Nanobody design against an actinomycete MarR-type protein

The target was an HTH MarR-type domain-containing protein from Actinomycetes, possibly one domain of a larger protein. The site was a largely helical surface with adjoining loops, rich in arginine. The binder was a 126-residue nanobody, numbered sequentially here rather than by an antibody scheme. All structures and outcomes reflect a computer model's reading of the interface, not laboratory measurement.

Target sequence: MDDEAIQGSGGQAPPGTFEAELTDALVGIQRLIRRRLRGGLAGPRLRGAEVELLRLVESRPGIGVSEAAKELHLASNSVSTLVNQLVRDAYLIRETDPADRRAARLRLTGAAKKRLADWHRRRADLVGRQLSRLDEADRDALHAALPALRRLAGRLREDIEEPVSAQAGATAAPEAPWTEDTPS

Starting nanobody: QVQLQESGGGLVQAGGSLRLSCAASERIDRLNAMGWFRQGPGKEREFAAAIEPLTGITYYADSVKGRFTISRDNDKNTVYLQMNSLKPDDTAVYYCAADDFGEGGQHWDSEDYDYWGQGTQVTVSS

This is the structural model for those sequences.
């Protein structure tokens, strides 16, 4: 019985199919990781969109607001709002383009780079501890599946009006690493 | 700890309008998302609408798109749900929810929200 309602309503794929089982596994793993990392420790919490902007700037230092908006599928004024907040929090530097004073180029601060690295480390440690408790066959199966999962993610990205950037997926872009291990 | 208080529910005739409010105990522009979920009689709780308070980006369930509008007032730490063209099927307890954890959450998934109000009843008579 399909109980799918609408986009974003928590609908589920049909039970028992490979598609349903794969979807449940991916969403469930992400939710469990999030829950284990929820309840953050000291420091300002970053919103999901802020983390995505920081990762984009990390991979493409000097990117402008207009181009970042296209990459993130956001309106330019939404990206400007995010940039303003991140500059206030000392995570971004906005530089004036010498050729066009109305254009801004974005670079990470050292604090932002450290924050992203700390987040990645915390998540990798959590997942790594659980992977070490799996038997070798299960770890090998997960490792072998990574290229297919990356290709699936690429196909999903192509269904959006903006094409998948050829370079955006080349970096192993981790999530923000600032949350604490408080149970959710 | 975010505390949420809904208000604005009530009885309305089909075709009518209501506006729900959800006041938060702290700055909402620090939250990743705020949303409205609803639970009709004998049904599972389902997503209605969500907003990212900093940017104003909104999300809607297909069943309410075009009829409901979510908005926020960051100065009052309040999110609103304007519900127009109400139908008997909109009868439900409406819950406000907040997600203060950044990356990885899906705004339409109730399990990604940590903080919930007590709910406010909306009843649409035919």
């Amino acid at each position: 019985m399909d109980d799918e309602a609408i986009q974003g309503s928590g609908g589920q794929a049909p039970p028992g199919t490979f598609e349903a089982e794969l979807t449940d596994a991916l969403v469930g793993i992400q939710r469990l990781i999030r829950r284990r990392l929820r309840g953050g420790l000291a420091g300002p919490r970053l919103r999901g969109a802020e983390v995505e902007l920081l990762r984009l700037v990390e991979s493409r230092p000097g990117i402008g607001v207009s181009e970042a908006a296209k990459e993130l599928h956001l309106a330019s004024n939404s990206v400007s709002t995010l940039v303003n907040q991140l500059v206030r929090d000392a995570y971004l530097i906005r530089e004036t383009d010498p050729a066009d004073r109305r254009a801004a180029r974005l670079r990470l601060t050292g604090a932002a780079k450290k924050r992203l690295a700390d987040w990645h480390r915390r998540r990798a440690d959590l997942v790594g501890r659980q992977l070490s408790r799996l038997d070798e066959a299960d770890r090998d199966a997960l490792h072998a599946a990574l290229p297919a999962l990356r290709r699936l993610a690429g196909r999903l990205r192509e269904d959006i009006e903006e094409p998948v950037s050829a370079q955006a997926g080349a970096t192993a872009a981790p999530e923000a690493p600032w949350t604490e291990d408080t149970p959710s | 700890q975010v505390q949420l208080q809904e208000s604005g529910g009530g009885l309305v005739q089909a075709g009518g309008s209501l506006r729900l409010s959800c006041a938060a105990s702290e700055r909402i522009d620090r939250l990743n998302a705020m949303g409205w979920f609803r639970q009709g009689p004998g049904k599972e709780r389902e997503f209605a609408a969500a907003i990212e308070p900093l940017t104003g980006i909104t999300y809607y369930a297909d069943s309410v798109k075009g009829r409901f509008t979510i908005s926020r007032d960051n100065d009052k730490n309040t999110v609103y749900l304007q519900m127009n063209s109400l139908k008997p099927d909109d009868t439900a307890v409406y819950y406000c929810a907040a997600d203060d954890f950044g990356e990885g959450g899906q705004h339409w998934d109730s399990e990604d929200y940590d903080y919930w109000g007590q709910g406010t009843q909306v009843t649409v008579s035919s």

The starting design met the target mainly through an acidic CDR3. Binder Asp99, Asp100, Asp109, Glu111, Asp112 and Asp114 formed salt bridges among target Arg31, Arg34, Arg38 and Arg45, while binder Phe101 lay against target Arg34, Leu37, Arg38 and Trp119. CDR1 and CDR2 added contacts around target Arg47 and Thr81. Each round changed the binder and was compared with the parent, the best design up to then.

The first round combined G104L, E111D and D112Q in CDR3 and gave a much poorer predicted binder. In the parent, Gly104 had only grazed target Gln30 and Arg34, Glu111 had paired with target Arg31, and Asp112 with both Arg31 and Arg34. Shortening one acid and neutralizing another may have weakened that network, but the variant could not be placed reliably.

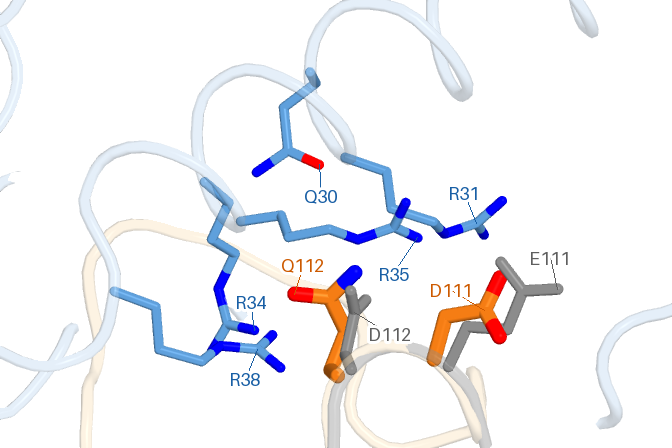
E111D and D112Q near target Arg31 and Arg34, with the variant laid onto the earlier pose, old side chains in gray, new ones in orange and target residues in blue. Only one of the repeated predictions is pictured each time, with dashes for its possible hydrogen bonds; the description keeps to bonds found in a majority of the models.

Next, D29R in CDR1, with D99T and D114Q in CDR3, was predicted to be harmful. Binder Asp29 had made a backbone hydrogen bond with target Arg47, and Asp99 and Asp114 had bridged to target Arg34 and Arg38. No dependable pose emerged. Removing three acids and adding an arginine plausibly suited this positive surface badly, though no single change could be blamed.

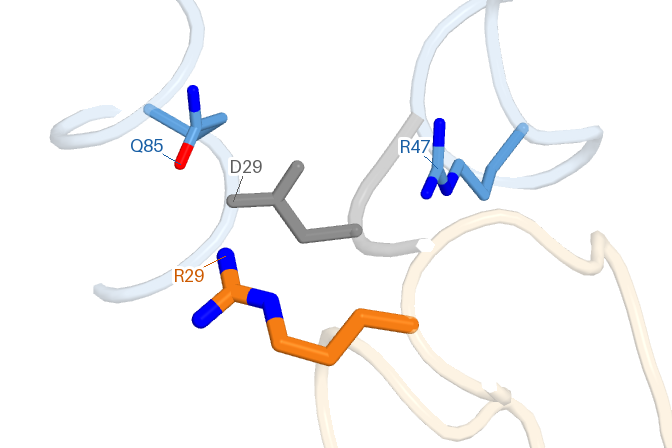
D29R with target Arg47 and Gln85.

I57L in CDR2, together with E103Y and W108Y in CDR3, also made a poorer predicted binder. Ile57 had brushed target Leu74 and Ser78, and Trp108 had no consistent partner. The clearest loss was the charge of Glu103, which had paired with target Arg55, but the variant's own contacts were uncertain.

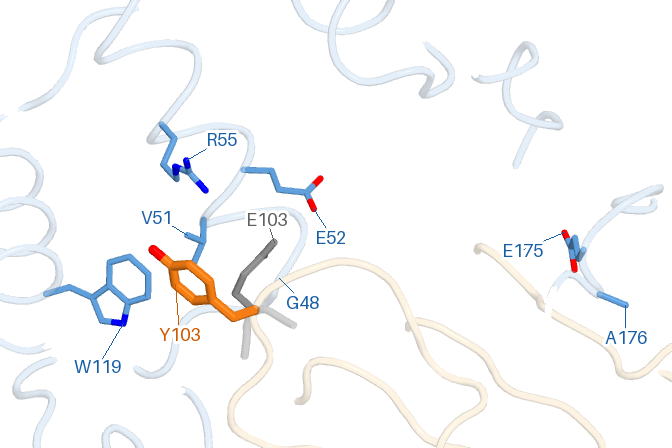
E103Y with target Glu52, Arg55 and Trp119.

G104L alone was predicted to be harmful. The glycine had sat at the margin of target Gln30 and Arg34, and the leucine variant had no trustworthy placement. A side chain may have crowded or restricted CDR3 as it lay in this parent.

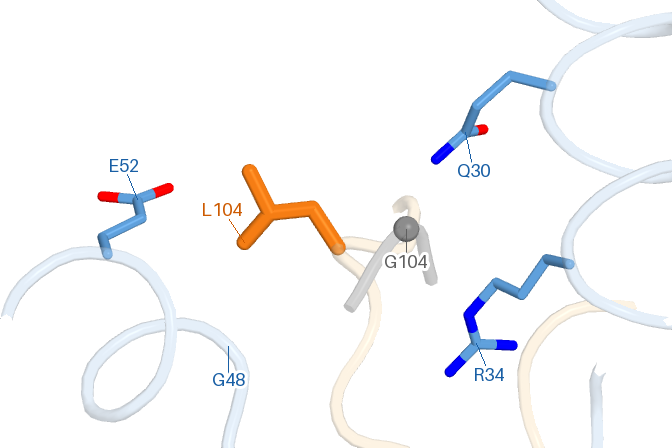
G104L with target Gln30 and Arg34.

The fifth round joined L54F, G104F and E111D, yielding a poorer predicted binder. Leu54 in CDR2 had rested against target Arg47, Thr81 and Gln85. Two new rings may have been hard to accommodate, and aspartate had less reach toward target Arg31, but there was no firm pose to check either idea against.

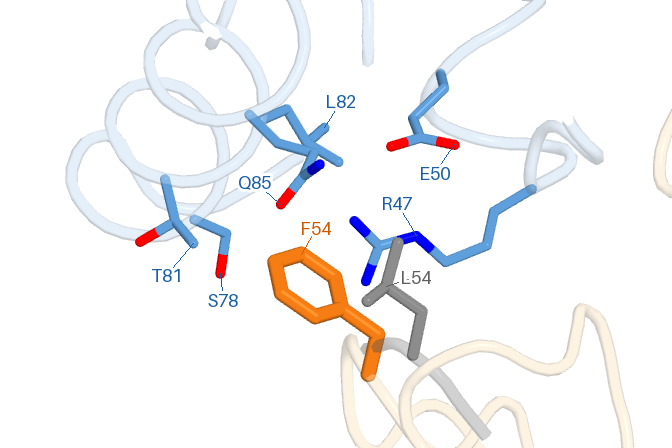
L54F with target Arg47, Thr81 and Gln85.

Pairing F101I with G104F was predicted to be very harmful, and the binding arrangement became uncertain. A branched isoleucine probably could not reproduce the broad face that Phe101 had offered target Leu37, Trp119 and the arginine stems, although the ring added at binder position 104 could also have contributed.

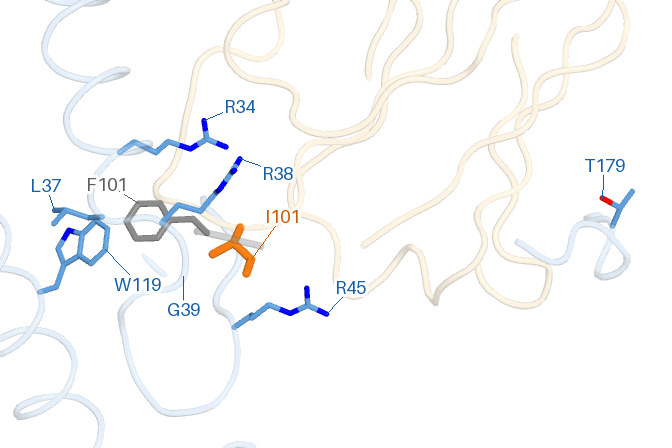
F101I with target Arg34, Leu37, Arg38 and Trp119.

F101W with G102A produced a poorer predicted binder, again without a settled pose. Tryptophan kept the aromatic character but added bulk, while alanine stiffened a position that had skimmed target Leu46, Arg47 and Gly48. Either could have upset the fit of CDR3.

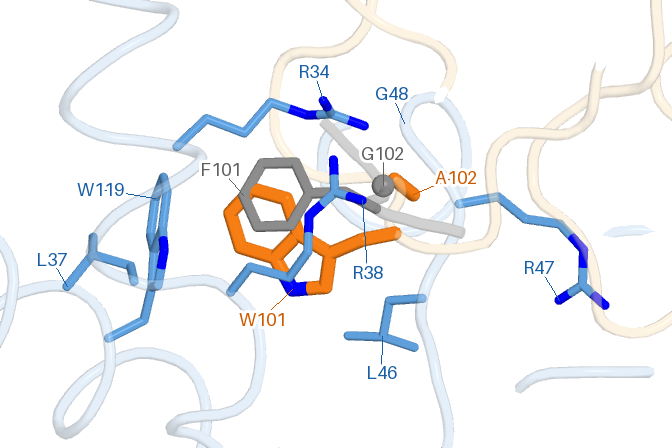
F101W and G102A with target Arg34, Leu37, Arg47 and Trp119.

The conservative CDR1 change L31I was predicted to be harmful. Leu31 had hardly reached target Arg47, and the variant could not be positioned with confidence, so the contacts did not explain the result.

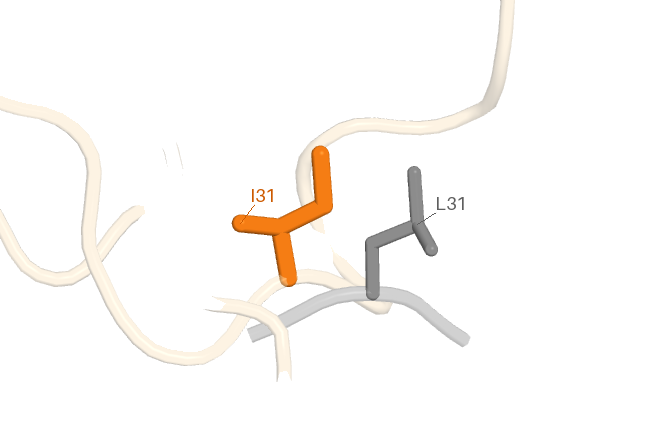
L31I, with no target residue close enough to be drawn.

I57D and E103Q together gave a poorer predicted binder with no clear placement. The first put a charge where the binder had lightly touched target Leu74, and the second removed the charge that had paired with target Arg55. Both were plausible costs, and the parent was kept.

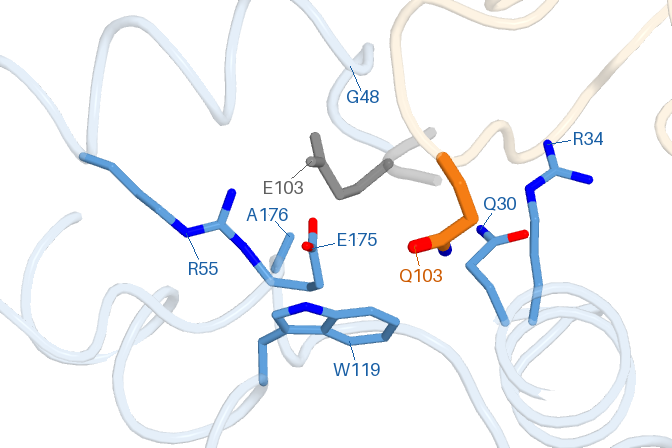
E103Q near target Arg55 and Trp119, with the variant laid onto the earlier pose.

The tenth round brought T58R in CDR2 with G105R and D112Q in CDR3, making a much better predicted binder that became the parent. Gly105 had only brushed target Gln30 and Arg34. In the shifted pose, Arg105 lay along target Gly48, Ala49 and Leu74 and formed a salt bridge with Glu52, finding an acid on an otherwise basic site. Gln112 gave up the aspartate's salt bridges but packed against and hydrogen-bonded to target Arg34. Position 58, formerly without a partner, just reached target Thr171.

The shift cost binder Phe101 its contact with target Leu37, and binder Glu103 its bridge to target Arg55. Arg105 looked the likeliest source of the gain, although it was not tested alone.

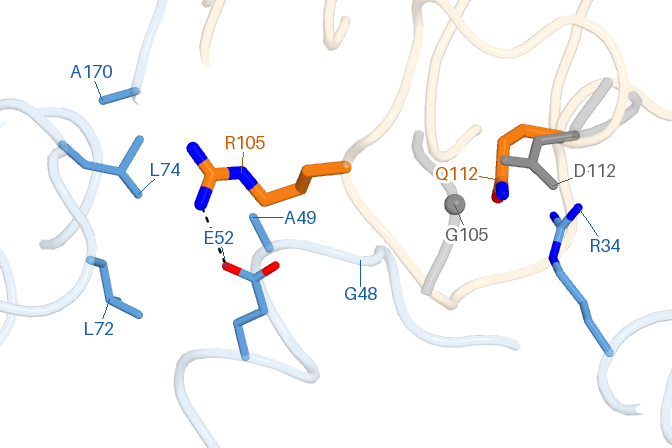
G105R and D112Q with target Arg34, Glu52 and Leu74, the old binder laid onto the new pose.

On this parent, F101E, R105G and D109S were predicted to be very harmful. They removed the ring lying on target Arg34, Arg38 and Arg45, the arginine paired with target Glu52, and the acid paired with target Arg31. No reliable pose remained, suggesting that a new acid near the arginines could not make up for those losses.

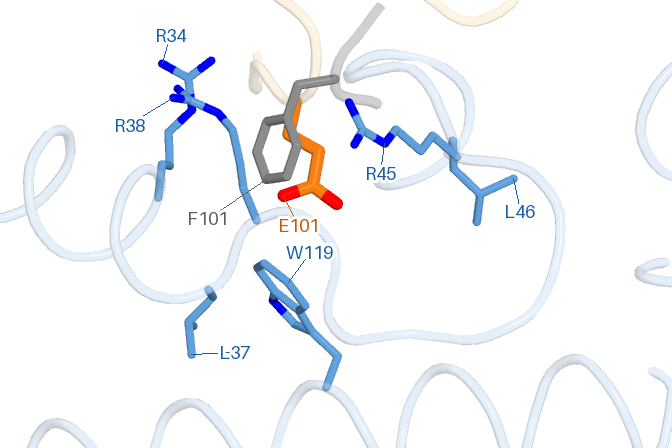
F101E with target Arg34, Arg38 and Arg45.

A much poorer predicted binder came from L31Y, R105T and E111R, and its position on the target was unresolved. Threonine lacked the length and charge to pair with target Glu52. Arginine at binder position 111 replaced an acid that had packed on target Arg31 and bridged to Arg35, inviting repulsion. The effect of tyrosine at peripheral position 31 was unclear.

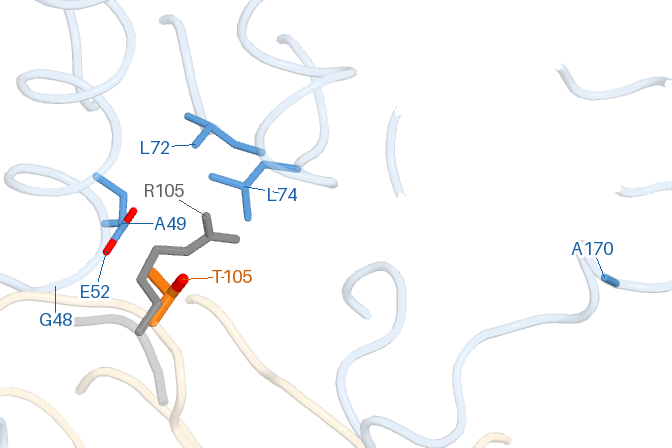
R105T with target Ala49, Glu52 and Leu74.

D29E with D109K was predicted to be harmful. Glu29 preserved the backbone hydrogen bond with target Arg47, but Lys109 found no lasting partner where aspartate had bridged to target Arg31. As the pose moved, binder Glu111 also lost its packing on Arg31. New salt bridges from binder Glu26 and Asp100 to target Arg45 and Arg38 apparently did not compensate, leaving the charge reversal the likelier cause.

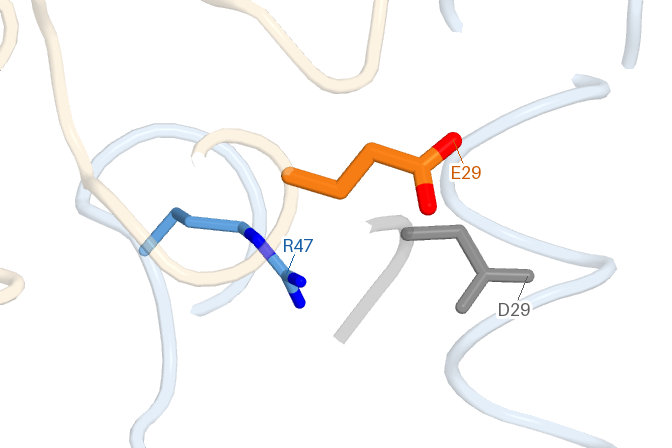
D29E with target Arg47.

L54N and G102E resulted in a much poorer predicted binder. Asn54 traded the leucine's packing on target Arg47, Thr81 and Gln85 for a hydrogen bond to Glu50, and Glu102 made a salt bridge with target Arg115 where glycine had made little contact. The binder shifted, gaining contacts through its Arg30 and Glu52 but losing those of Asp29, Thr55 and Asp100 with target Arg47, Thr81 and Arg45. The new polar pairings seemed to be worth less than the fit they displaced.

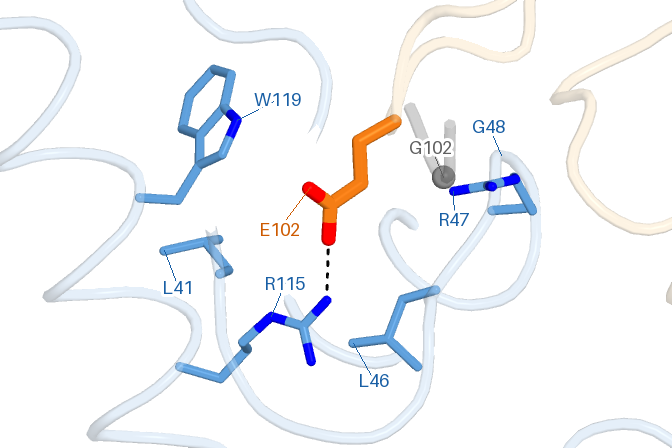
G102E with target Leu46, Arg115 and Trp119.

Y59F in CDR2 and D114Q in CDR3 were predicted to be helpful, and both were carried forward. Phe59 lost the tyrosine's faint contact with target Ala170 and Thr171, while Gln114 packed on target Arg38 instead of forming a salt bridge. The pose adjusted so that binder Phe101 regained target Leu37 and binder Gly102 made a backbone hydrogen bond with target Arg34. Better seating of CDR3 may explain the gain, though neither change was isolated.

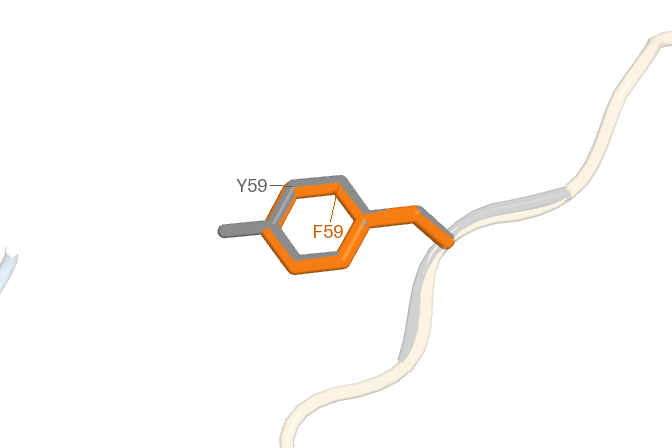
Y59F, with the old binder laid onto the new pose and no target residue close enough to be drawn.

G104L was then tried alone on this parent, giving a better predicted binder that was kept. Where glycine had merely skirted target Gly48, leucine packed against target Gln30 and Arg34, and the accompanying shift brought binder Ile57 onto target Leu74. The same change had been unfavorable in the starting design. The intervening changes had probably positioned CDR3 so that leucine could cover the nonpolar parts of those side chains.

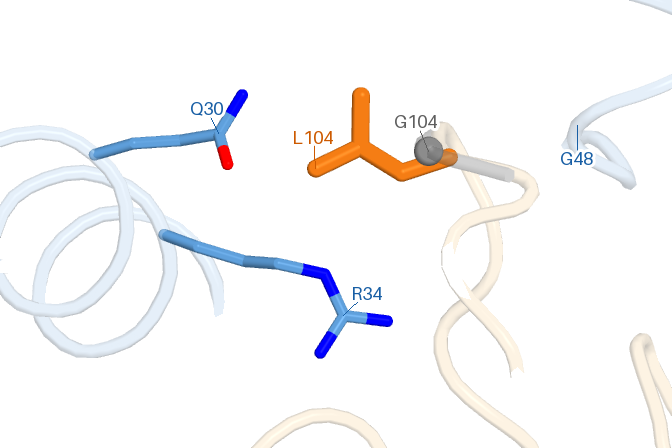
G104L with target Gln30, Arg34 and Gly48.

E111W was predicted to be harmless but no improvement, so the parent stayed. Tryptophan lay against target Arg31 and Arg35, replacing the glutamate's salt bridge to Arg35. With the shift in pose, binder Gln106 gained a hydrogen bond to target Gln30, and binder Glu103 lost one to target Trp119. Aromatic packing on arginine seemed roughly to balance the lost charge pairing.

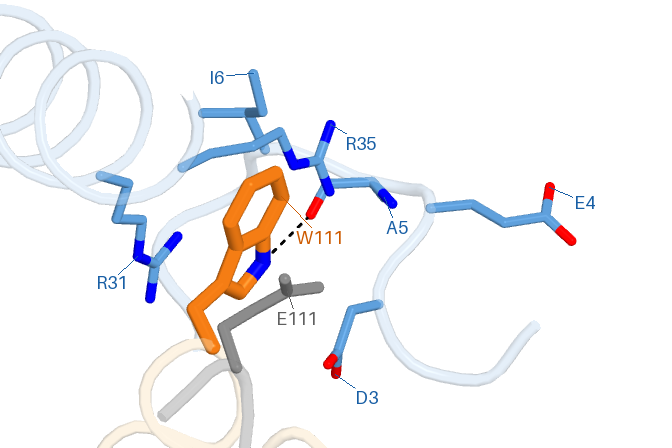
E111W with target Arg31 and Arg35.

The best design carried T58R, Y59F, G104L, G105R, D112Q and D114Q. It was a much better predicted binder than the start, with a confidently modelled interface.

Final nanobody: QVQLQESGGGLVQAGGSLRLSCAASERIDRLNAMGWFRQGPGKEREFAAAIEPLTGIRFYADSVKGRFTISRDNDKNTVYLQMNSLKPDDTAVYYCAADDFGELRQHWDSEQYQYWGQGTQVTVSS

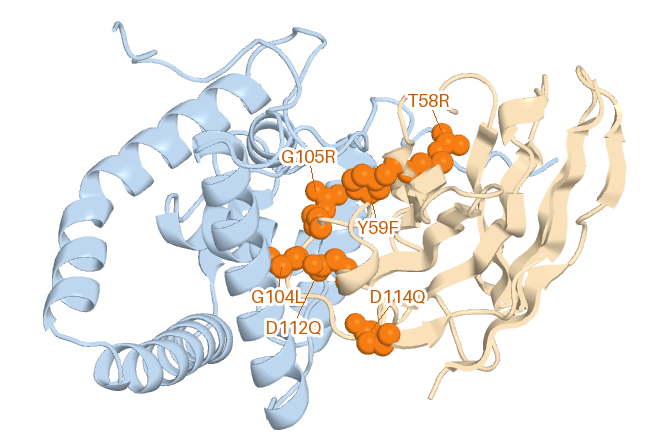
The final complex, with the target in pale blue, the binder in pale orange and side chains that differ from the start as orange spheres.

Overall, the predictions favored a CDR3 that combined charge pairing with close packing. At its center, binder Phe101 sat among target Arg34, Leu37, Arg38, Leu41 and Trp119, Gly102 made a backbone bond to target Arg34, and Glu103 engaged target Leu46, Arg115 and Trp119. Binder Arg105 supplied a long, positive side chain for target Glu52, and leucine at 104 helped only once the other retained changes were present. Acids at binder positions 99, 100 and 109 met target Arg34, Arg45 and Arg31, but neutral glutamine served at 112 and 114, and 111 accepted glutamate or tryptophan. In CDR2, Leu54, Thr55 and Ile57 covered the patch from target Leu74 to Gln85, while Asp29 and Asn32 in CDR1 held target Arg47.

The predictions disfavored variants that put positive charge at binder positions 29, 109 or 111, replaced Leu54, Phe101, Gly102 or Glu103, or removed Arg105. Those warnings came from combined changes, so they were less certain for any one position. Extra salt bridges did not rescue designs that lost their existing fit.